Engineer: The target is a phage tail protein from Betaproteobacteria, possibly a single domain of it: MSEPITLEKPIARGEQTIPAITLRKPDAGALRGIVLSDLLRMEAGAVADLLPRITEPPLLPHEVARMDAADLMACAVEISNFLLPRSLKPAG

The starting design is a 66-residue minibinder: MTDATIERTARTVAWHFRRYAERGTEQDADTVANIGKLLSALEKASPRIFRRLMRAVERALKEMAQ

A model of the two together, with the target as the first chain:
Amino acid sequence: MSEPITLEKPIARGEQTIPAITLRKPDAGALRGIVLSDLLRMEAGAVADLLPRITEPPLLPHEVARMDAADLMACAVEISNFLLPRSLKPAG
Amino acid sequence: MTDATIERTARTVAWHFRRYAERGTEQDADTVANIGKLLSALEKASPRIFRRLMRAVERALKEMAQ
């Protein structure tokens, strides 16, 4: 699981809001149907397709489509860090 | 974005920029271009966060150059 990502734009579900999410490392099932090279290149569409499968609480596709750019970028970075080999990951 | 998230994001962005500068592969160039699209969207949506992030990226790149 990632450290919690506090959302710049909390996600509204009716009268409730989701103020933060965590991401888990995707397994092969979560990656099904997603072009892995697009994820490795941090392509926004591929990131958006993956997020409903790995977020806690699980986000809906339309919620992901409306995410703030800062929140999407934070998610894209965490996904990049999950997928890079340990020897290639940034320090920290 | 919390300060911690900014720092984590900045280190990863800086790492990709440096990797492109060092290797120059087509995949590295594509990754940097995609990061650029995210940064452009961020600048438009949240200019203050964008500036904080870019300062952190600059610091991370300087640390990597040492």

Where do they meet?

Analyst: Every structure and binding effect here is a computed prediction, not a measurement. Binder helix 1 runs along target M73, V77 and N81, with binder R8 forming a salt bridge to target E78. Helix 2 covers target R41 to E43 and the nonpolar patch of A70, L72 and M73. The binder's N-terminus and helix 3 both reach target E8.

Engineer: What happens with T31→F and I35→A?

Analyst: Predicted affinity falls sharply. In helix 2, T31 rests against target R41 and M42, and I35 against M42, but the mutant has no reliable placement. Crowding at 31 or a gap at 35 could be responsible. The starting design remains our template, the best so far.

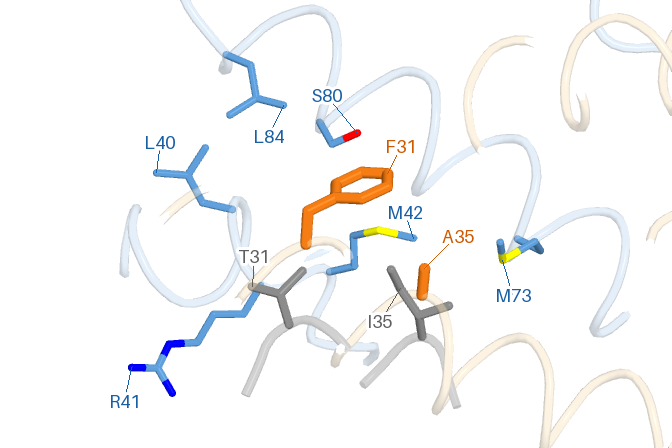
T31→F and I35→A near target R41 and M42, with old side chains gray, new ones orange and target residues blue. Throughout, dashed lines are the polar contacts of just the one model drawn; some don't hold up in repeat predictions, and the text doesn't count them.

Engineer: And W15→Y with R52→K?

Analyst: The pair is predicted to weaken binding. W15, in helix 1, lies against target L84, L88 and P90 and hydrogen-bonds to the L88 backbone, while R52 in helix 3 has no lasting contact. The mutant's position is uncertain, and neither swap can be singled out.

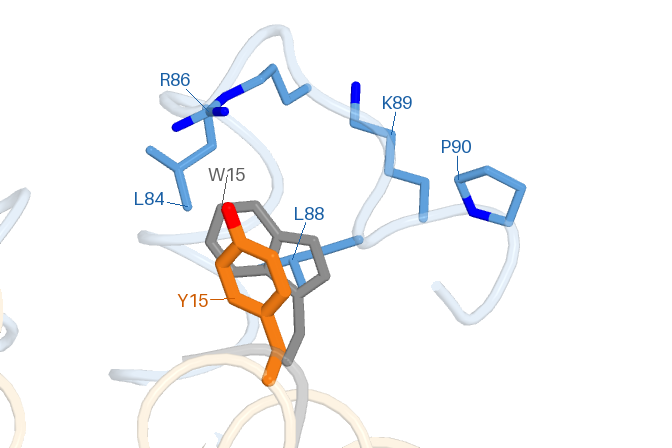
W15→Y near target L84, L88 and P90.

Engineer: How about W15→F with E26→K?

Analyst: That is computed to be favorable and becomes the template. Phenylalanine keeps the contacts with target L84, L88 and P90 but lacks the ring NH for the hydrogen bond. Position 26, in helix 2, has no steady partner before or after, so the contacts leave the gain unexplained.

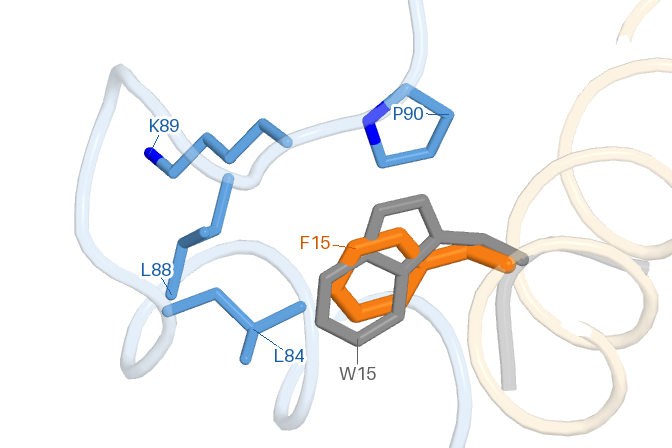
W15→F beside target L84, L88 and P90.

Engineer: What does L42→I do?

Analyst: It is predicted to strengthen binding, and the template takes it on. This helix 2 leucine meets only target A70, whereas isoleucine also reaches A69 and M73. Branching nearer the backbone seems to fit this nonpolar patch better. The gain comes although binder M1 loses target A74, F15 loses L84, and T12 loses its hydrogen bond to N81.

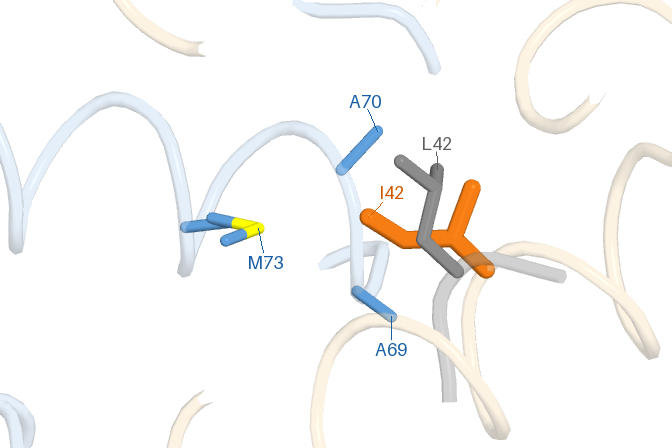
L42→I with target A69, A70 and M73.

Engineer: Suppose we make F15→W.

Analyst: Predicted affinity is essentially unchanged, so F15 stays. In this template phenylalanine only grazes target P90, while tryptophan covers L84, L88 and P90. Extra contact at this end of the target apparently adds little.

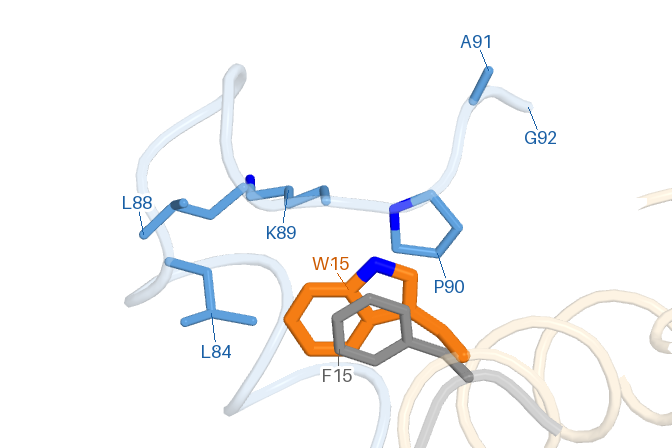
F15→W near target L84, L88 and P90.

Engineer: And I49→L?

Analyst: The swap is predicted to be harmless, but brings no gain and is not kept. In helix 3, isoleucine touches target E8 and A70, and leucine retains only E8. That suggests the A70 contact is dispensable from this position.

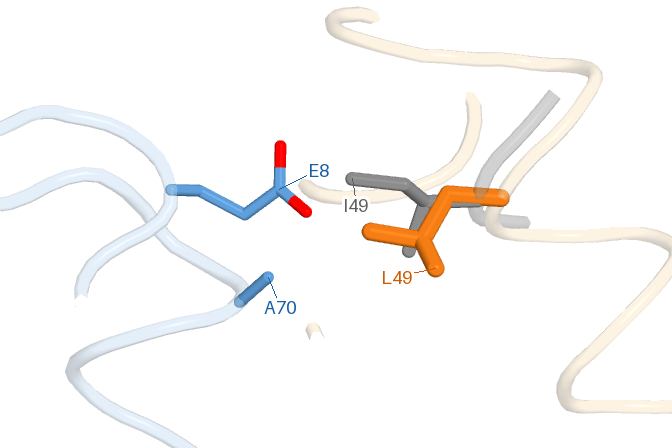
I49→L beside target E8 and A70.

Engineer: What about T12→I?

Analyst: This mutant is less likely to bind, by the model. Both side chains sit against target V77 from helix 1, so the contacts offer no clear reason. Perhaps the smaller, more polar threonine suits a spot close to target N81.

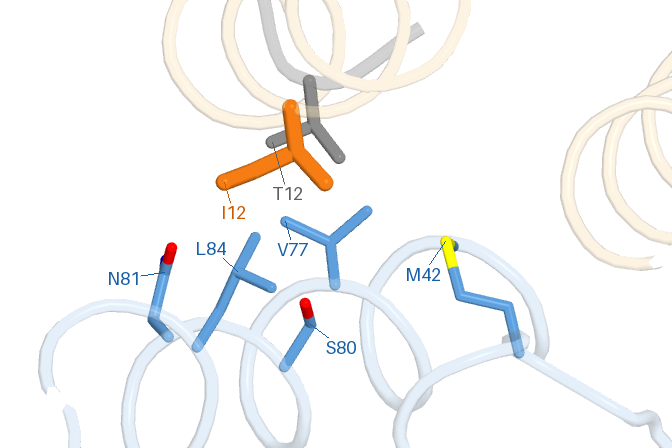
T12→I among target V77, S80 and N81.

Engineer: How do R8→G and N34→Q fare?

Analyst: They are computed to be strongly unfavorable, and no dependable bound arrangement emerges. Glycine cannot replace the salt bridge from R8 to target E78, and tends to loosen helices. N34, in helix 2, hydrogen-bonds to the backbone of target R41 and touches M42 and E43, a fit the longer glutamine may spoil.

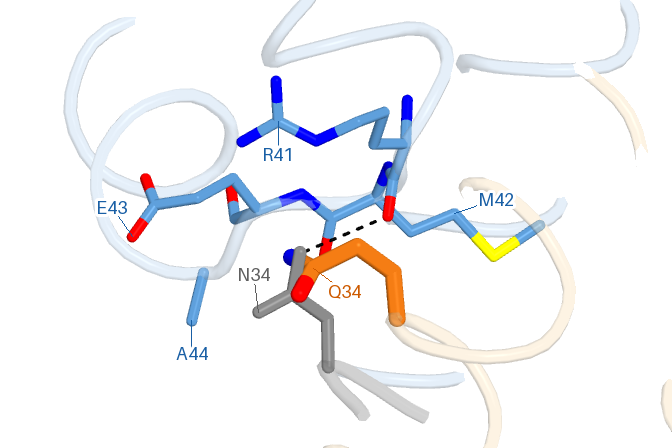
N34→Q near target R41, M42 and E43.

Engineer: What comes of M1→F?

Analyst: Predicted affinity falls. M1, in the N-terminal loop, touches target A70 and hydrogen-bonds through its backbone to target E8. Phenylalanine contacts E8, A70 and A74 without that bond, and binder L38 loses target L72. The ring's added contact may not repay those losses.

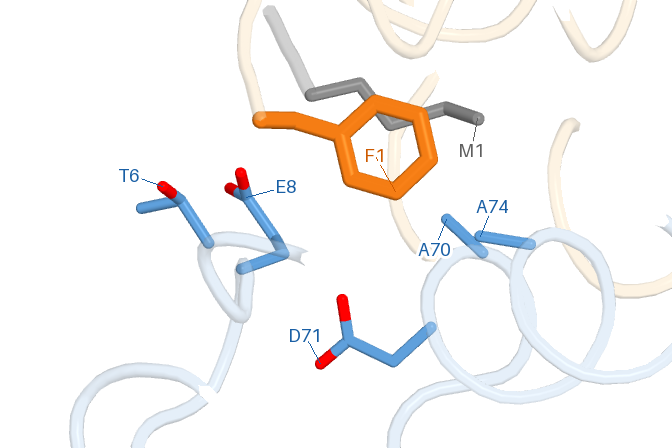
M1→F with target E8, A70 and A74.

Engineer: And M1→A together with D30→E?

Analyst: The combination is predicted to be harmful. Alanine keeps the backbone bond to target E8 but gives up A70, and binder L38 again loses target L72. In helix 2, D30 only brushes target R41, whereas the longer glutamate forms a salt bridge with it. The lost nonpolar contacts may outweigh that bridge.

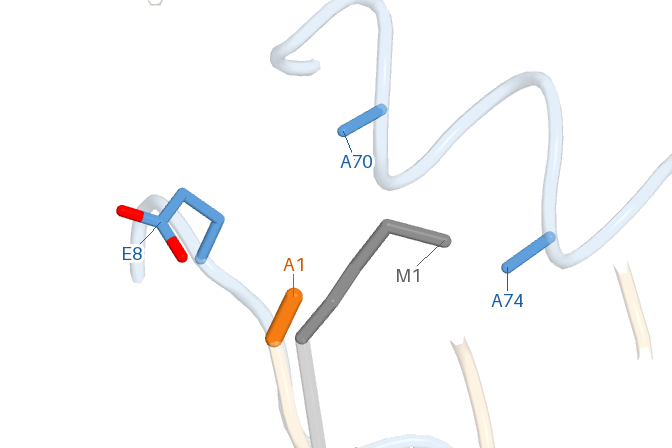
M1→A near target E8, A70 and A74.

Engineer: What about R8→H with I35→L?

Analyst: Binding is predicted to weaken greatly. Histidine hydrogen-bonds to target E78 and N81, but it is mostly uncharged and the salt bridge disappears. Leucine at 35 still meets target M42. The lost charge pair is the likelier cause, though the swaps are not separated.

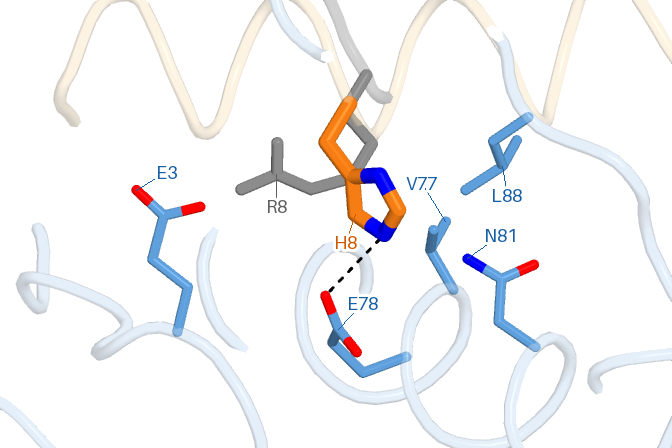
R8→H beside target V77, E78 and N81.

Engineer: And E22→D?

Analyst: Predicted affinity holds about level, and the template keeps E22. Neither acidic side chain engages the target steadily from this part of helix 1, which probably explains the indifference.

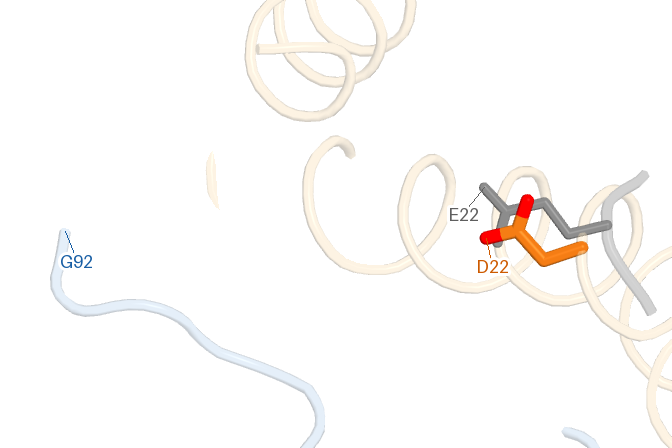
E22→D with target G92.

Engineer: How about M1→Q with R8→E?

Analyst: By the model, that mutant is far less likely to bind, and it cannot be placed with confidence. Reversing the charge at binder position 8 would set an acid opposite target E78, where repulsion is plausible. Polar glutamine may also suit target A70 less than methionine does.

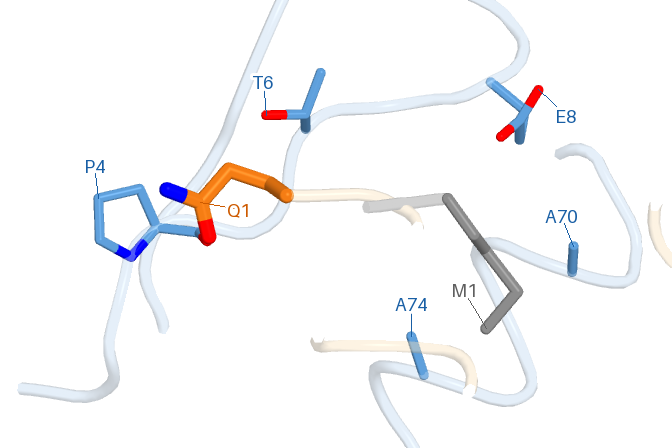
M1→Q, laid onto the earlier design's pose, near target E8, A70 and A74.

Engineer: What do R8→V and I49→G give?

Analyst: A large drop in predicted affinity. Valine has no charge to offer target E78 and only skims V77 and N81. Glycine at 49 loses target E8 and A70, and may destabilize helix 3. Either swap could contribute.

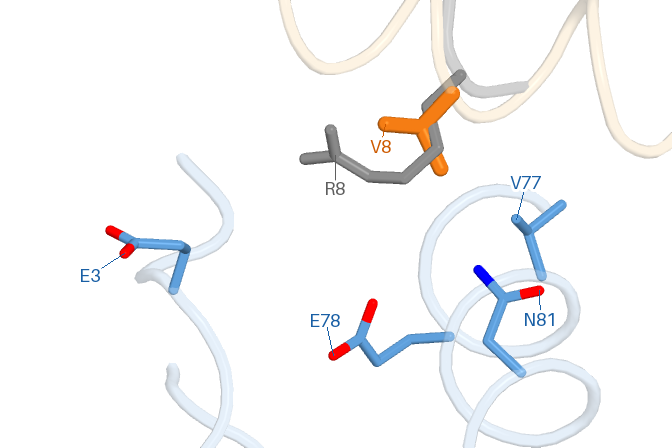
R8→V near target V77, E78 and N81.

Engineer: And Q27→V with A45→E?

Analyst: These helix 2 swaps are predicted to be helpful together, and both enter the template. Valine settles against target R41, which glutamine hardly reaches. A45 just grazes target D68, whereas glutamate contacts A69 and hydrogen-bonds to its backbone. Those additions seem to outweigh having a like charge near D68 and losing binder M1's contact with target A70, but neither swap can take sole credit.

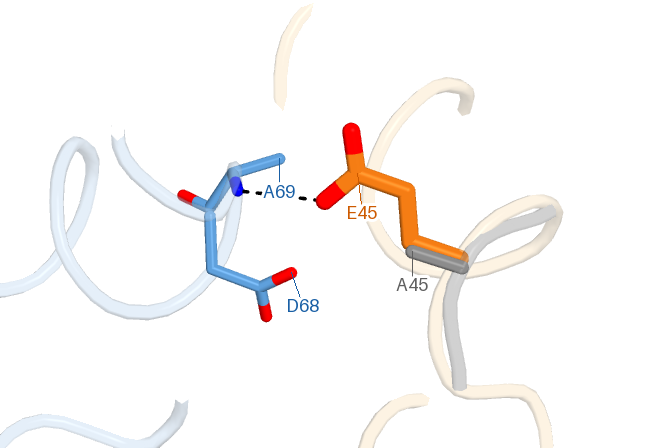
A45→E beside target D68 and A69.

Engineer: What happens with L38→F?

Analyst: Predicted affinity rises, making this the template. Leucine in helix 2 touches target L72 and M73; phenylalanine keeps both and extends to A44 and A76. Those small alanines plausibly leave a nonpolar hollow that the ring fills. Binder E45 also gains contact with target D68 and a hydrogen bond to the A70 backbone.

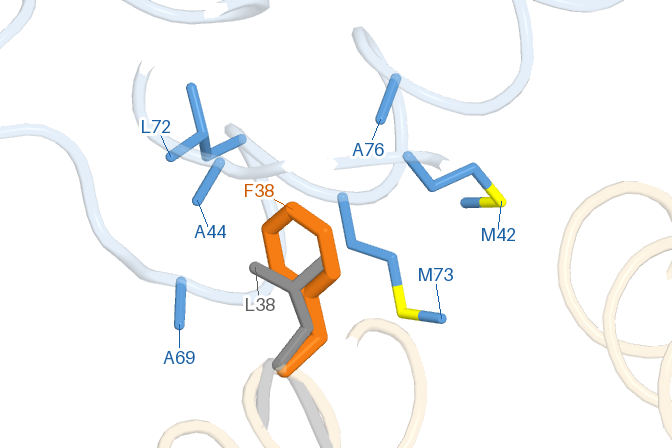
L38→F among target A44, L72, M73 and A76.

Engineer: How about M1→Y with R8→G?

Analyst: That is computed to be highly unfavorable. Tyrosine lies against target E8, A70 and A74, bonds to the A70 backbone, and pairs its own backbone with that of target T6. Binder I49 gains target A70. However, glycine loses the E78 salt bridge and scarcely meets target V77, while binder E45 loses its packing against target D68 and A69 and its bond to A70. The missing arginine is a likely cause, since every mutant lacking it fares far worse.

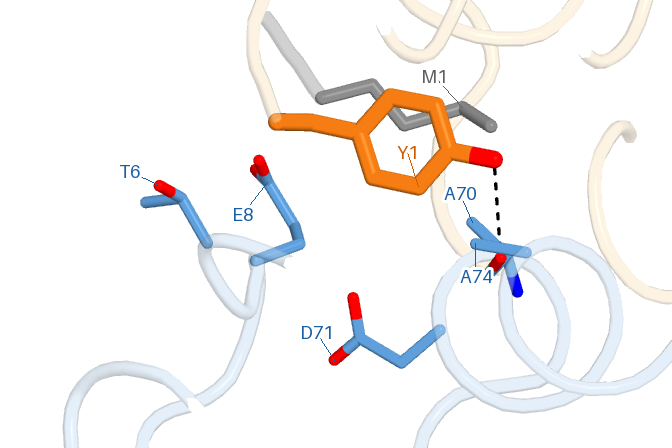
M1→Y near target T6, E8, A70 and A74.

Engineer: Which design comes out best overall?

Analyst: The one carrying W15→F, E26→K, Q27→V, L38→F, L42→I and A45→E. It is predicted to bind far better than the start, with a confidently modelled interface: MTDATIERTARTVAFHFRRYAERGTKVDADTVANIGKFLSAIEKESPRIFRRLMRAVERALKEMAQ

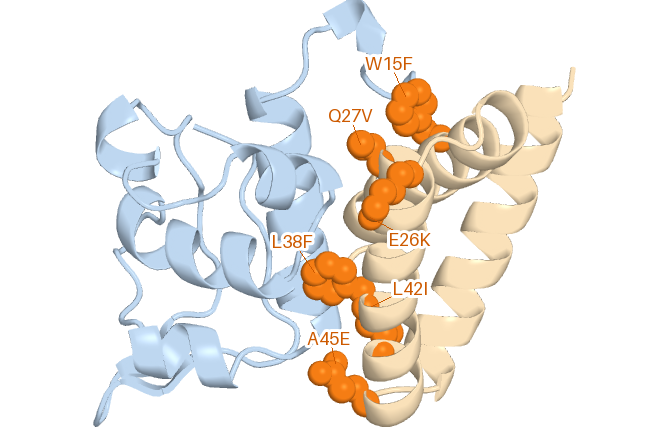
The whole final complex, with the target pale blue, the binder pale orange and side chains that differ from the start as orange spheres.

Engineer: So what does this target want from a binder?

Analyst: The predictions favor well-fitted nonpolar side chains around target M73: an aromatic ring at binder position 38 and isoleucine at 42, each supported by a lone swap. They also favor arginine at binder position 8 opposite target E78, though it is only ever replaced alongside another swap. Valine at 27 against target R41 and glutamate at 45 against the backbone of target A69 and A70 are supported as a pair.

On the binder, threonine is preferred to isoleucine at 12, and methionine to phenylalanine at 1. T31, N34 and I35, which face the target's R41 to E43 stretch, are best left alone, on the evidence of paired swaps. Position 15 accepts phenylalanine or tryptophan, and 49 isoleucine or leucine. Avoid removing or reversing the charge at binder position 8, and avoid adding bulk merely for extra contact, which is computed to help at 38 but not at 1 or 15.